# Mutations at the interface between a minibinder and an anti-sigma factor antagonist

The binder covered a mostly helical surface of an anti-sigma factor antagonist, where a largely nonpolar patch was bordered by polar and charged side chains. All structures and outcomes described here were computed by structure prediction, and none was measured.

Target sequence: MTDPSDETIAVGRSLVARGSGEMDYVTEPVFGPQFKVLIARADRFVVLDPSAVSFCDSAGLSVLLGGGRQADASGAVLVLACVPEPLRRILEMTGADQVLRVFDTVTDAEAVFGG

Starting binder, 68 residues: SFFMGLARISRKLLEKLAAEPGNPEIIAFSEVLVKVLEEDAEETGSPEYRRIYERLKKKLDEIKAMNN

Computed backbone of the complex, before any changes:
């Protein structure tokens, strides 16, 4: 385990995007369904830590927006923390950070939603 | 709200489509949002989602026609 996943566990479900660090058309058939299951289990909020993501295209964005919509429909919230440059570029270019709140760290997200 | 966020994304993509009509990345992201908006409009029956979807879809179709 390369990341501070124990902090994410303390406030809800973390971590998706396990497929080789790419969130794209090729990997979406595997990570997309896994992400939907994770969001469905969320109680109050989900903090996604995509720090291991090395690439994101429109398929990856689609999964993130779909997850945000799914969480919203059930009264939960999907937020992002530790967003790496490849994904940050996409969020800024599209304005998707207007839908998915971005925090520098999982701890920052927990301070807002955990307590 | 999530809806307000989607509306803002749509507005930004409309601006980028106008500024860079040949940019394939912007086109690809616009296609994603069109699909998300269409699904949300169908599921909710929301006239607001429908209107945003139609505006973005129309602009995207115009861009694709220009690039042919």
């Amino acid at each position: 385990m390369t990341d501070p996943s124990d902090e994410t566990i303390a406030v809800g479900r973390s971590l998706v995007a396990r497929g080789s660090g790419e969130m794209d058309y090729v990997t979406e058939p595997v990570f997309g369904p896994q992400f939907k299951v994770l969001i469905a289990r969320a109680d109050r909020f989900v903090v996604l830590d995509p720090s291991a993501v090395s690439f994101c295209d429109s398929a990856g964005l689609s999964v993130l927006l779909g997850g945000g919509r799914q969480a919203d429909a059930s009264g939960a919230v999907l937020v992002l923390a530790c967003v790496p440059e490849p994904l940050r570029r996409i969020l800024e270019m599209t304005g998707a950070d207007q839908v998915l709140r971005v925090f520098d760290t999982v701890t920052d997200a927990e301070a807002v939603f955990g307590g | 709200s999530f809806f307000m966020g989607l509306a803002r994304i749509s507005r930004k993509l409309l601006e980028k489509l106008a500024a860079e009509p040949g940019n394939p990345e912007i086109i690809a992201f616009s296609e994603v949002l069109v699909k998300v908006l269409e699904e949300d409009a169908e599921e909710t029956g929301s006239p607001e989602y429908r209107r945003i979807y139609e505006r973005l879809k129309k602009k995207l179709d115009e861009i694709k026609a220009m690039n042919n």

On the binder's first helix, Phe2 lay against target Gly68, Arg69, Asp72 and Val99, while Arg8, Ile9, Lys12 and Lys16 followed the target segment from Glu92 to Val99. On its second helix, Phe29 and Val32 sat near target Ser58, flanked by salt bridges from Glu25 to target Arg89 and from Asp40 to target Arg69. Each variant was made from and compared with the template, the best design so far.

## Both helices and the patch around target Thr94

V32H+D40N ranked lower than the starting design. Binder Val32 had touched target Ser58 and Ser62, whereas histidine hydrogen-bonded to Ser58 and touched Ala59. Binder Asn40 kept a hydrogen bond to target Arg69 but gave up the salt bridge. The cost could not be assigned to either mutation alone.

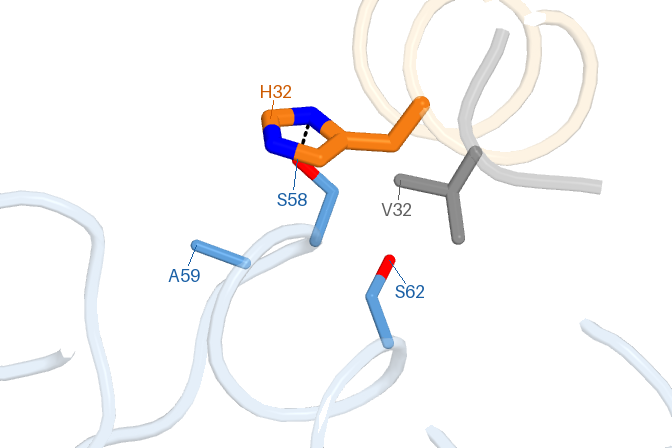
V32H is shown with the old side chain in gray, the new one in orange, and target Ser58, Ala59 and Ser62 in blue. Dashes in these pictures mark polar contacts in a single prediction; some don't hold up in repeat predictions, and the text doesn't count them.

I9R was predicted to be harmless. Binder Ile9 had rested on target Thr94, Ala96 and Val99, while the arginine reached Gln98 instead. Binder Leu33 picked up a contact with target Thr94, which may have offset the lost packing.

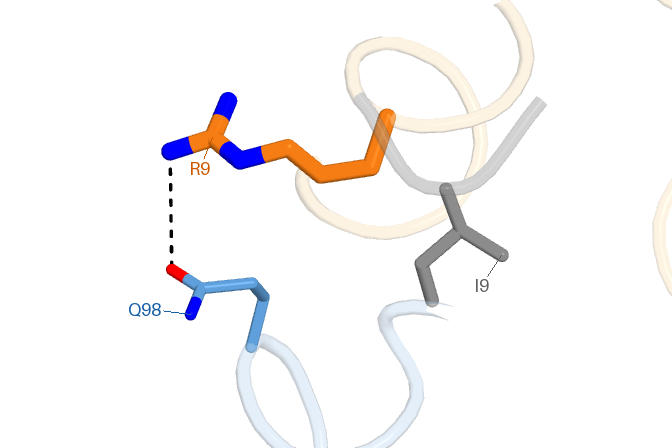
I9R is shown near target Gln98, with the old binder laid onto the new pose.

R8S left the ranking about where it was. Serine touched target Gln98 as binder Arg8 had, suggesting that this contact needed neither a long side chain nor a positive charge.

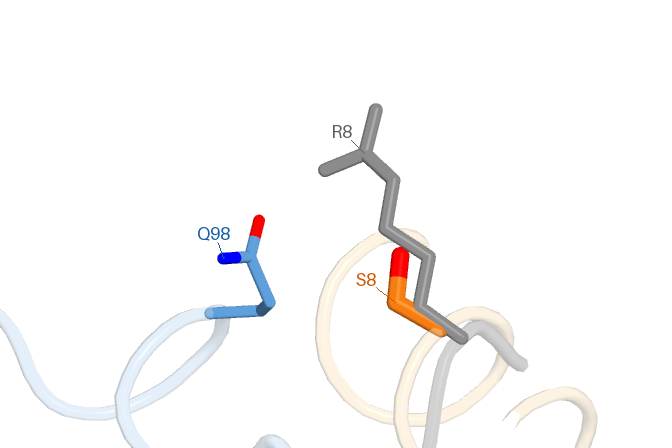
R8S is shown beside target Gln98.

I9W+K16L was predicted to bind far worse. In the template, binder Ile9 met target Thr94, Ala96 and Val99, and binder Lys16 met target Met93, but the variant could not be placed reliably. A rigid indole may have been harder to accommodate than the flexible arginine tried at position 9, although K16L could also have contributed.

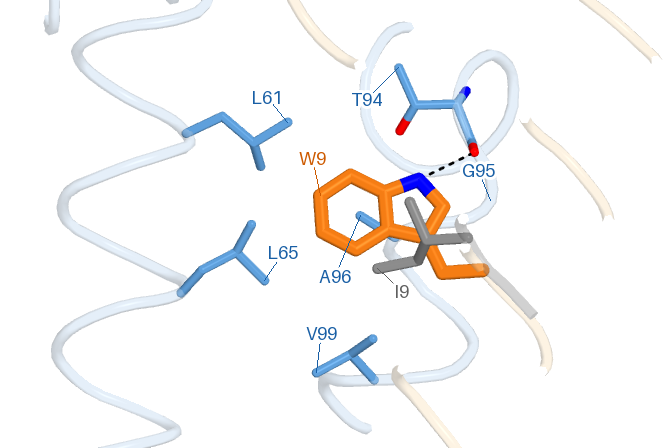
I9W is shown among target Leu61, Leu65, Thr94, Ala96 and Val99.

The calculation disfavored E25F. Binder Glu25 had paired with target Arg89 and touched Met93, and with phenylalanine the binding mode became uncertain. A ring cannot form that salt bridge, so the missing charge was a plausible cause.

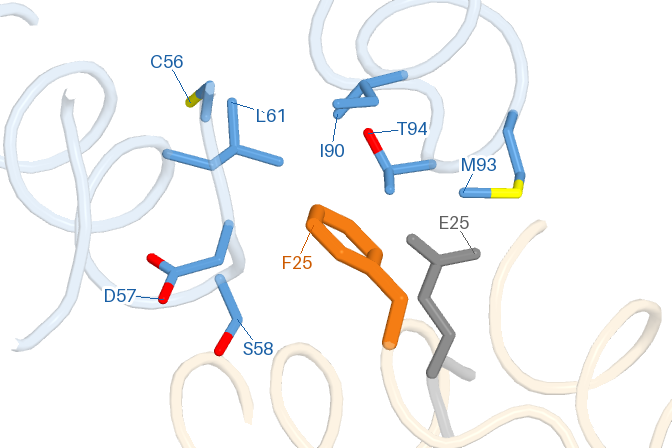
E25F is shown with target Asp57, Ser58, Leu61, Ile90 and Met93.

K16E+F29S ranked about level with the template. Binder Phe29 had spanned target Asp57, Ser58, Leu61, Ile90, Met93 and Thr94, whereas serine touched only the last two and hydrogen-bonded to the Met93 backbone. Binder Glu16 made no lasting contact. The binder also shifted, bringing its Val36 onto target Ser62 and Leu65, which perhaps compensated for the missing ring.

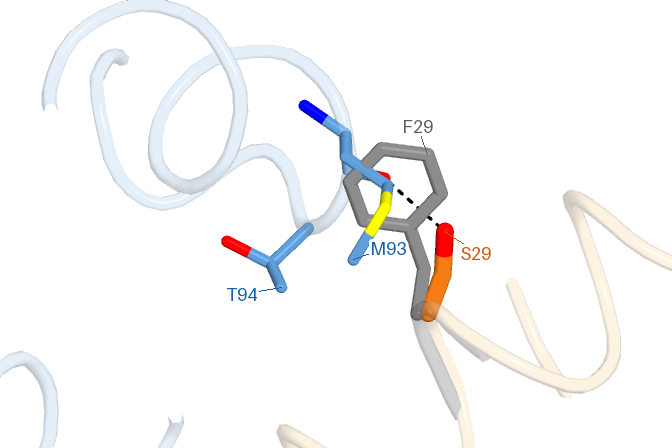
F29S is shown near target Met93 and Thr94, with the old binder laid onto the new pose.

## The first helix and the rim of the site

R8F+K16G was predicted to have little effect. Binder Phe8 kept the arginine's contact with target Gln98 and added Gly95, while binder Gly16 lost the lysine's contact with target Met93. Either both changes were minor or they cancelled out.

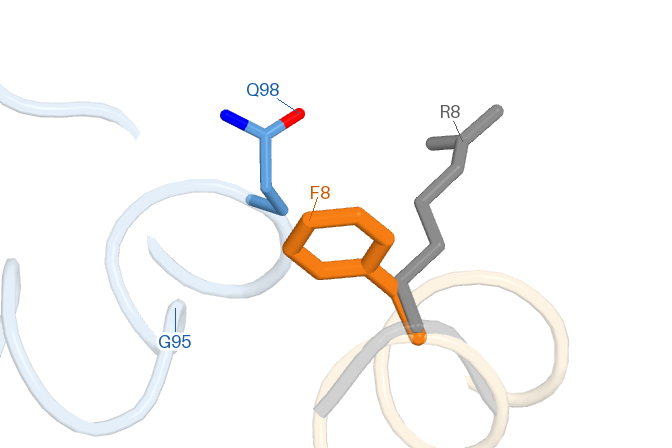
R8F is shown beside target Gly95 and Gln98.

R8N+K12F was predicted to diminish binding. Binder Asn8 still touched target Gln98. Binder Phe12 stayed on target Thr94 but could not donate the hydrogen bond that lysine had made to the Glu92 backbone. Because position 8 had tolerated other side chains, K12F was the likelier cause, though it was not tested alone.

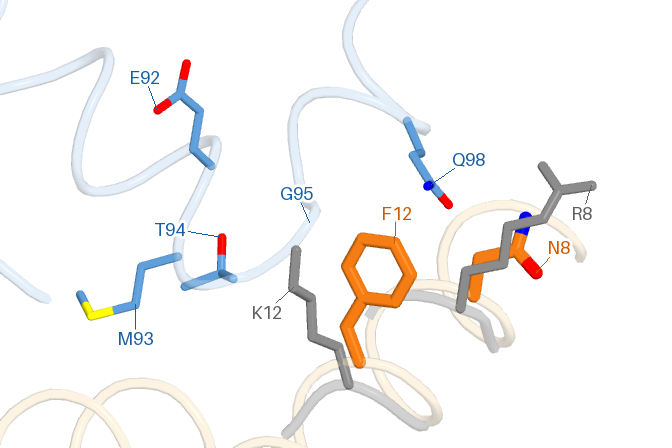
K12F and R8N are shown with target Glu92, Met93, Thr94, Gly95 and Gln98.

F2D ranked lower. Binder Phe2 had covered target Gly68, Arg69, Asp72 and Val99, and no dependable pose emerged with aspartate. Glycine leaves room on a helix surface for a flat ring, and a small polar side chain probably could not fill that space.

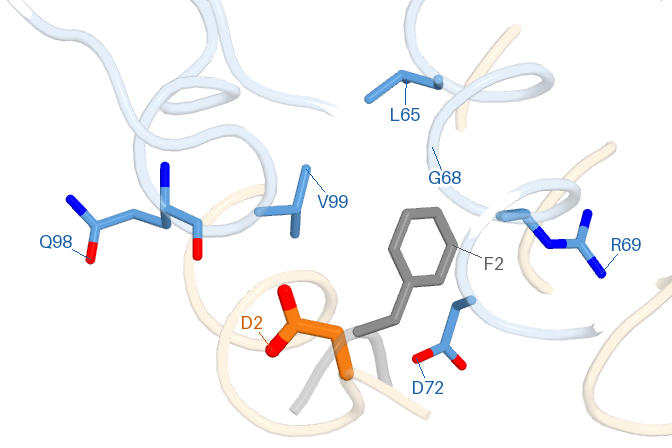
F2D is shown with target Gly68, Arg69, Asp72 and Val99.

The calculation was indifferent to K12R. Binder Arg12 preserved the lysine's contact with target Thr94 and its hydrogen bond to the Glu92 backbone, and also bonded to the Met93 backbone. Either long, positively charged donor appeared to suit these carbonyl groups.

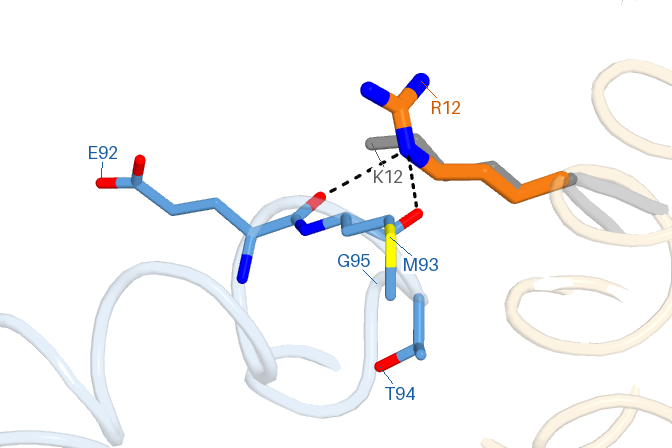
K12R is shown beside target Glu92, Met93, Thr94 and Gly95.

L6G+E25W was predicted to be very harmful. Binder Leu6 had only grazed target Val99, while binder Glu25 had paired with target Arg89, and the variant's placement was too uncertain to interpret. Glycine may have destabilized the first helix, and tryptophan removed the same charge as E25F. The starting design remained the template.

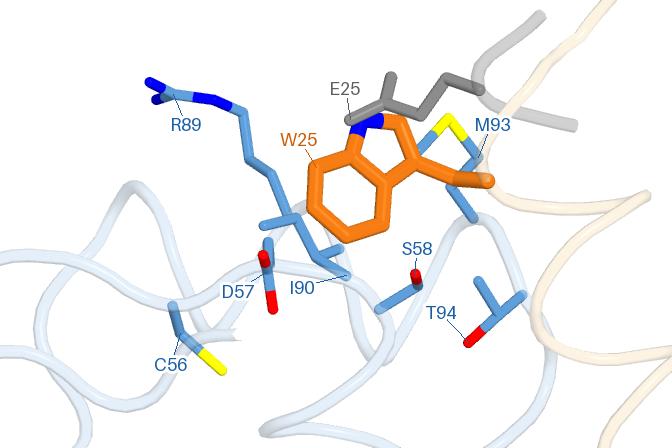
E25W is shown with target Asp57, Ser58, Arg89, Ile90 and Met93.

## The central patch and target Arg69

I9V+D40Q ranked far higher and became the template. Binder Val9 sat on target Thr94 and Gly95, where isoleucine had met Thr94, Ala96 and Val99. Binder Gln40 replaced the salt bridge to target Arg69 with a hydrogen bond and packing, and binder Glu39 also reached that arginine. The smaller valine may have fitted more closely, and glutamine's length may have suited Arg69 better than aspartate or asparagine did, but this variant did not separate the two effects.

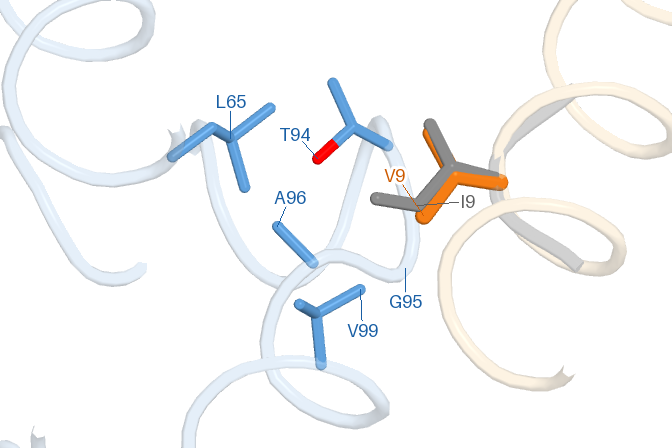
I9V is shown among target Leu65, Thr94, Gly95, Ala96 and Val99.

F29Y was predicted to boost binding and was carried forward with I9V+D40Q. Binder Tyr29 touched target Ser58, Leu61, Ile90, Met93 and Thr94, just as phenylalanine had. Its hydroxyl may have suited the polar border of the patch, but the contacts did not explain the gain.

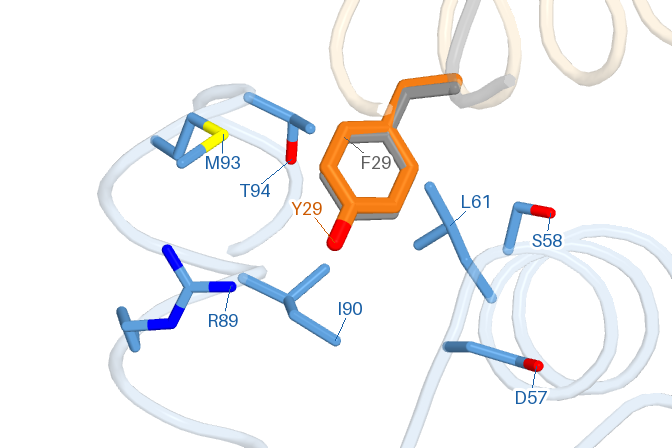
F29Y is shown with target Ser58, Leu61, Ile90, Met93 and Thr94.

L6V was strongly disfavored. Binder Leu6 rested on target Val99 in this template, and so did valine, leaving no clear cause in the contacts. Valine is shorter and less inclined to form a helix, so it may have disturbed the binder's own packing.

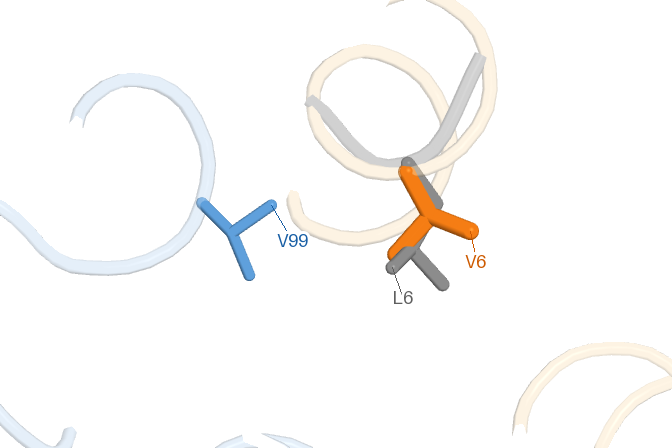
L6V is shown beside target Val99.

R11E was predicted to be harmless and was not retained. Neither side chain at binder position 11 made lasting contact with the target, which probably explained why reversing the charge mattered so little.

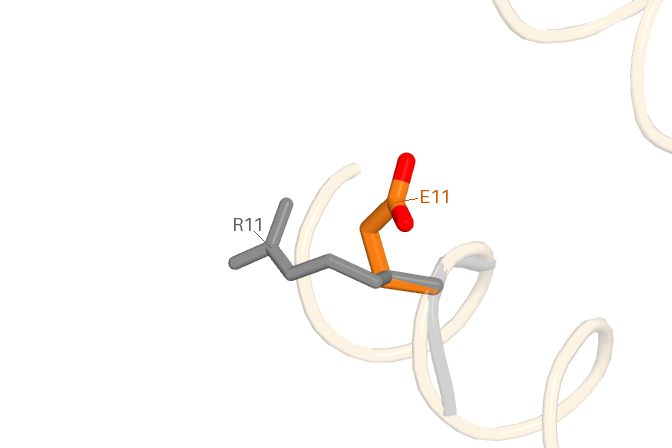
R11E is shown with no target residue close enough to be drawn.

Y29F+Q40D was predicted to bind much worse. Binder Phe29 kept the tyrosine's contacts and added target Asp57, and binder Asp40 restored the salt bridge to target Arg69. However, binder Val32 and Val36 lost their respective contacts with target Leu61 and Leu65. The drop exceeded the earlier gain from F29Y, indirectly suggesting that Gln40 contributed, perhaps by letting the second helix settle onto those leucines.

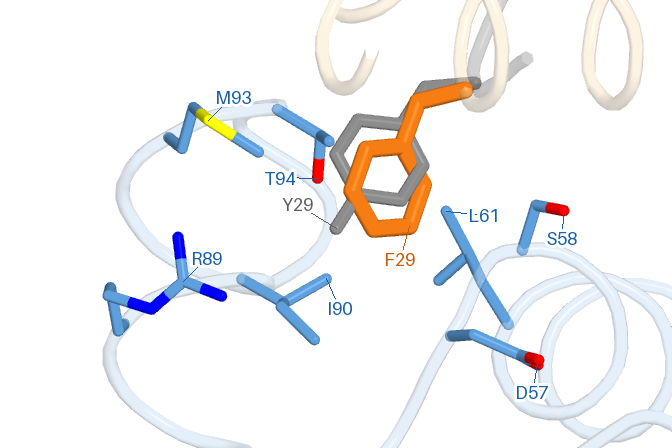
Y29F is shown with target Asp57, Ser58, Leu61, Ile90, Met93 and Thr94.

With Y29L the ranking hardly moved, and the template kept tyrosine. Binder Leu29 reached the same target residues, Ser58, Leu61, Ile90, Met93 and Thr94, so an aromatic ring did not seem necessary to cover them.

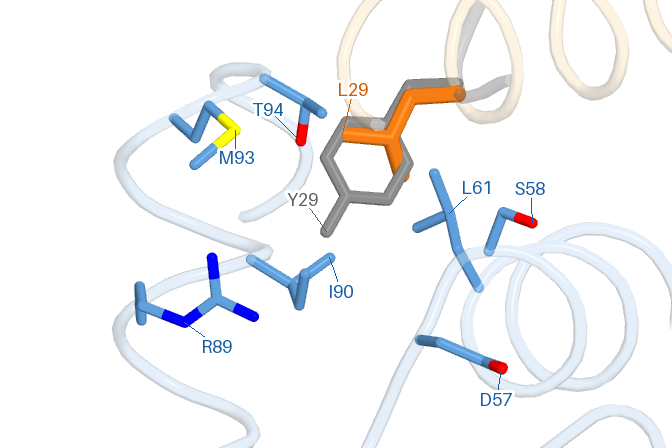
Y29L is shown with target Ser58, Leu61, Ile90, Met93 and Thr94.

## The surface around target Leu65 and Gly68

F2N was predicted to diminish binding sharply. Without the ring of binder Phe2 over target Gly68, Arg69, Asp72 and Val99, the complex had no well-defined arrangement. Since neutral asparagine and charged aspartate were both disfavored, the loss of a broad nonpolar surface was a better explanation than charge repulsion.

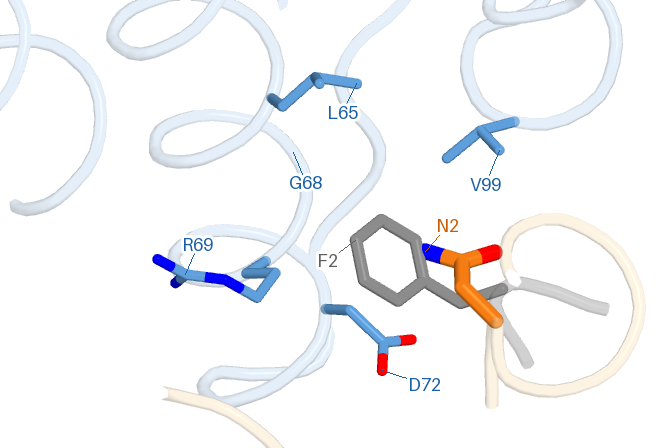
F2N is shown with target Leu65, Gly68, Arg69, Asp72 and Val99.

L13I+L33N ranked far lower. Binder Leu13 and Leu33 had only brushed target Thr94 and Leu65, respectively, yet the variant could not be positioned with confidence. Such light contacts did not account for the loss. The leucines may have supported the binder's core, where a polar asparagine or a differently branched isoleucine could fit poorly.

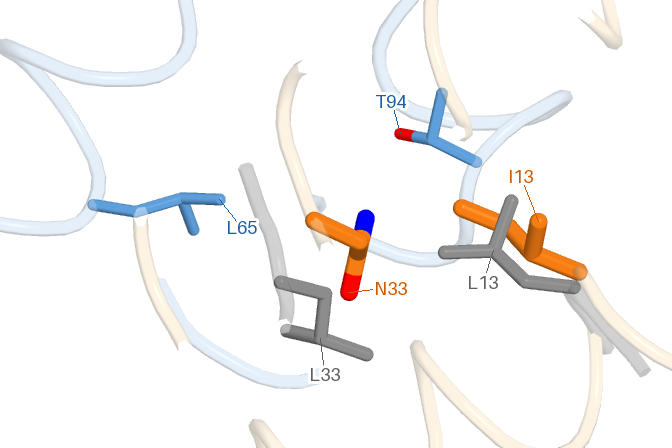
L13I and L33N are shown with target Leu65 and Thr94.

## The interface as a whole

The best design carried I9V+F29Y+D40Q and ranked far higher than the starting binder, with a confidently predicted interface.

Final binder sequence: SFFMGLARVSRKLLEKLAAEPGNPEIIAYSEVLVKVLEEQAEETGSPEYRRIYERLKKKLDEIKAMNN

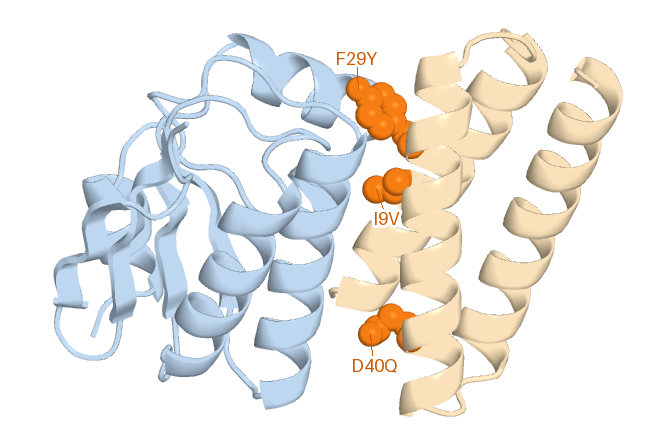
The final complex is shown with the target in pale blue, the binder in pale orange, and the side chains changed by I9V+F29Y+D40Q as orange spheres.

On the binder's first helix, the predictions favored phenylalanine at position 2 over target Gly68, leucine at 6 against target Val99, and lysine or arginine at 12 to hydrogen-bond with the backbone of target Glu92. A compact valine at 9, beside target Thr94, was favored in combination with glutamine at 40. On the second helix, they favored glutamate at 25 opposite target Arg89, and tyrosine or leucine at 29 over target Leu61, Ile90 and Met93. In the best design, neutral Gln40 lay against target Arg69 while binder Glu39 and Glu43 supplied the salt bridges. Binder positions 8, 11 and 16 appeared permissive.

The calculation disfavored small polar residues at binder position 2, valine at 6 and aromatic residues at 25. Paired mutations gave less direct grounds to avoid glycine at 6, tryptophan at 9, phenylalanine at 12, a return to aspartate at 40, and the combinations V32H+D40N and L13I+L33N.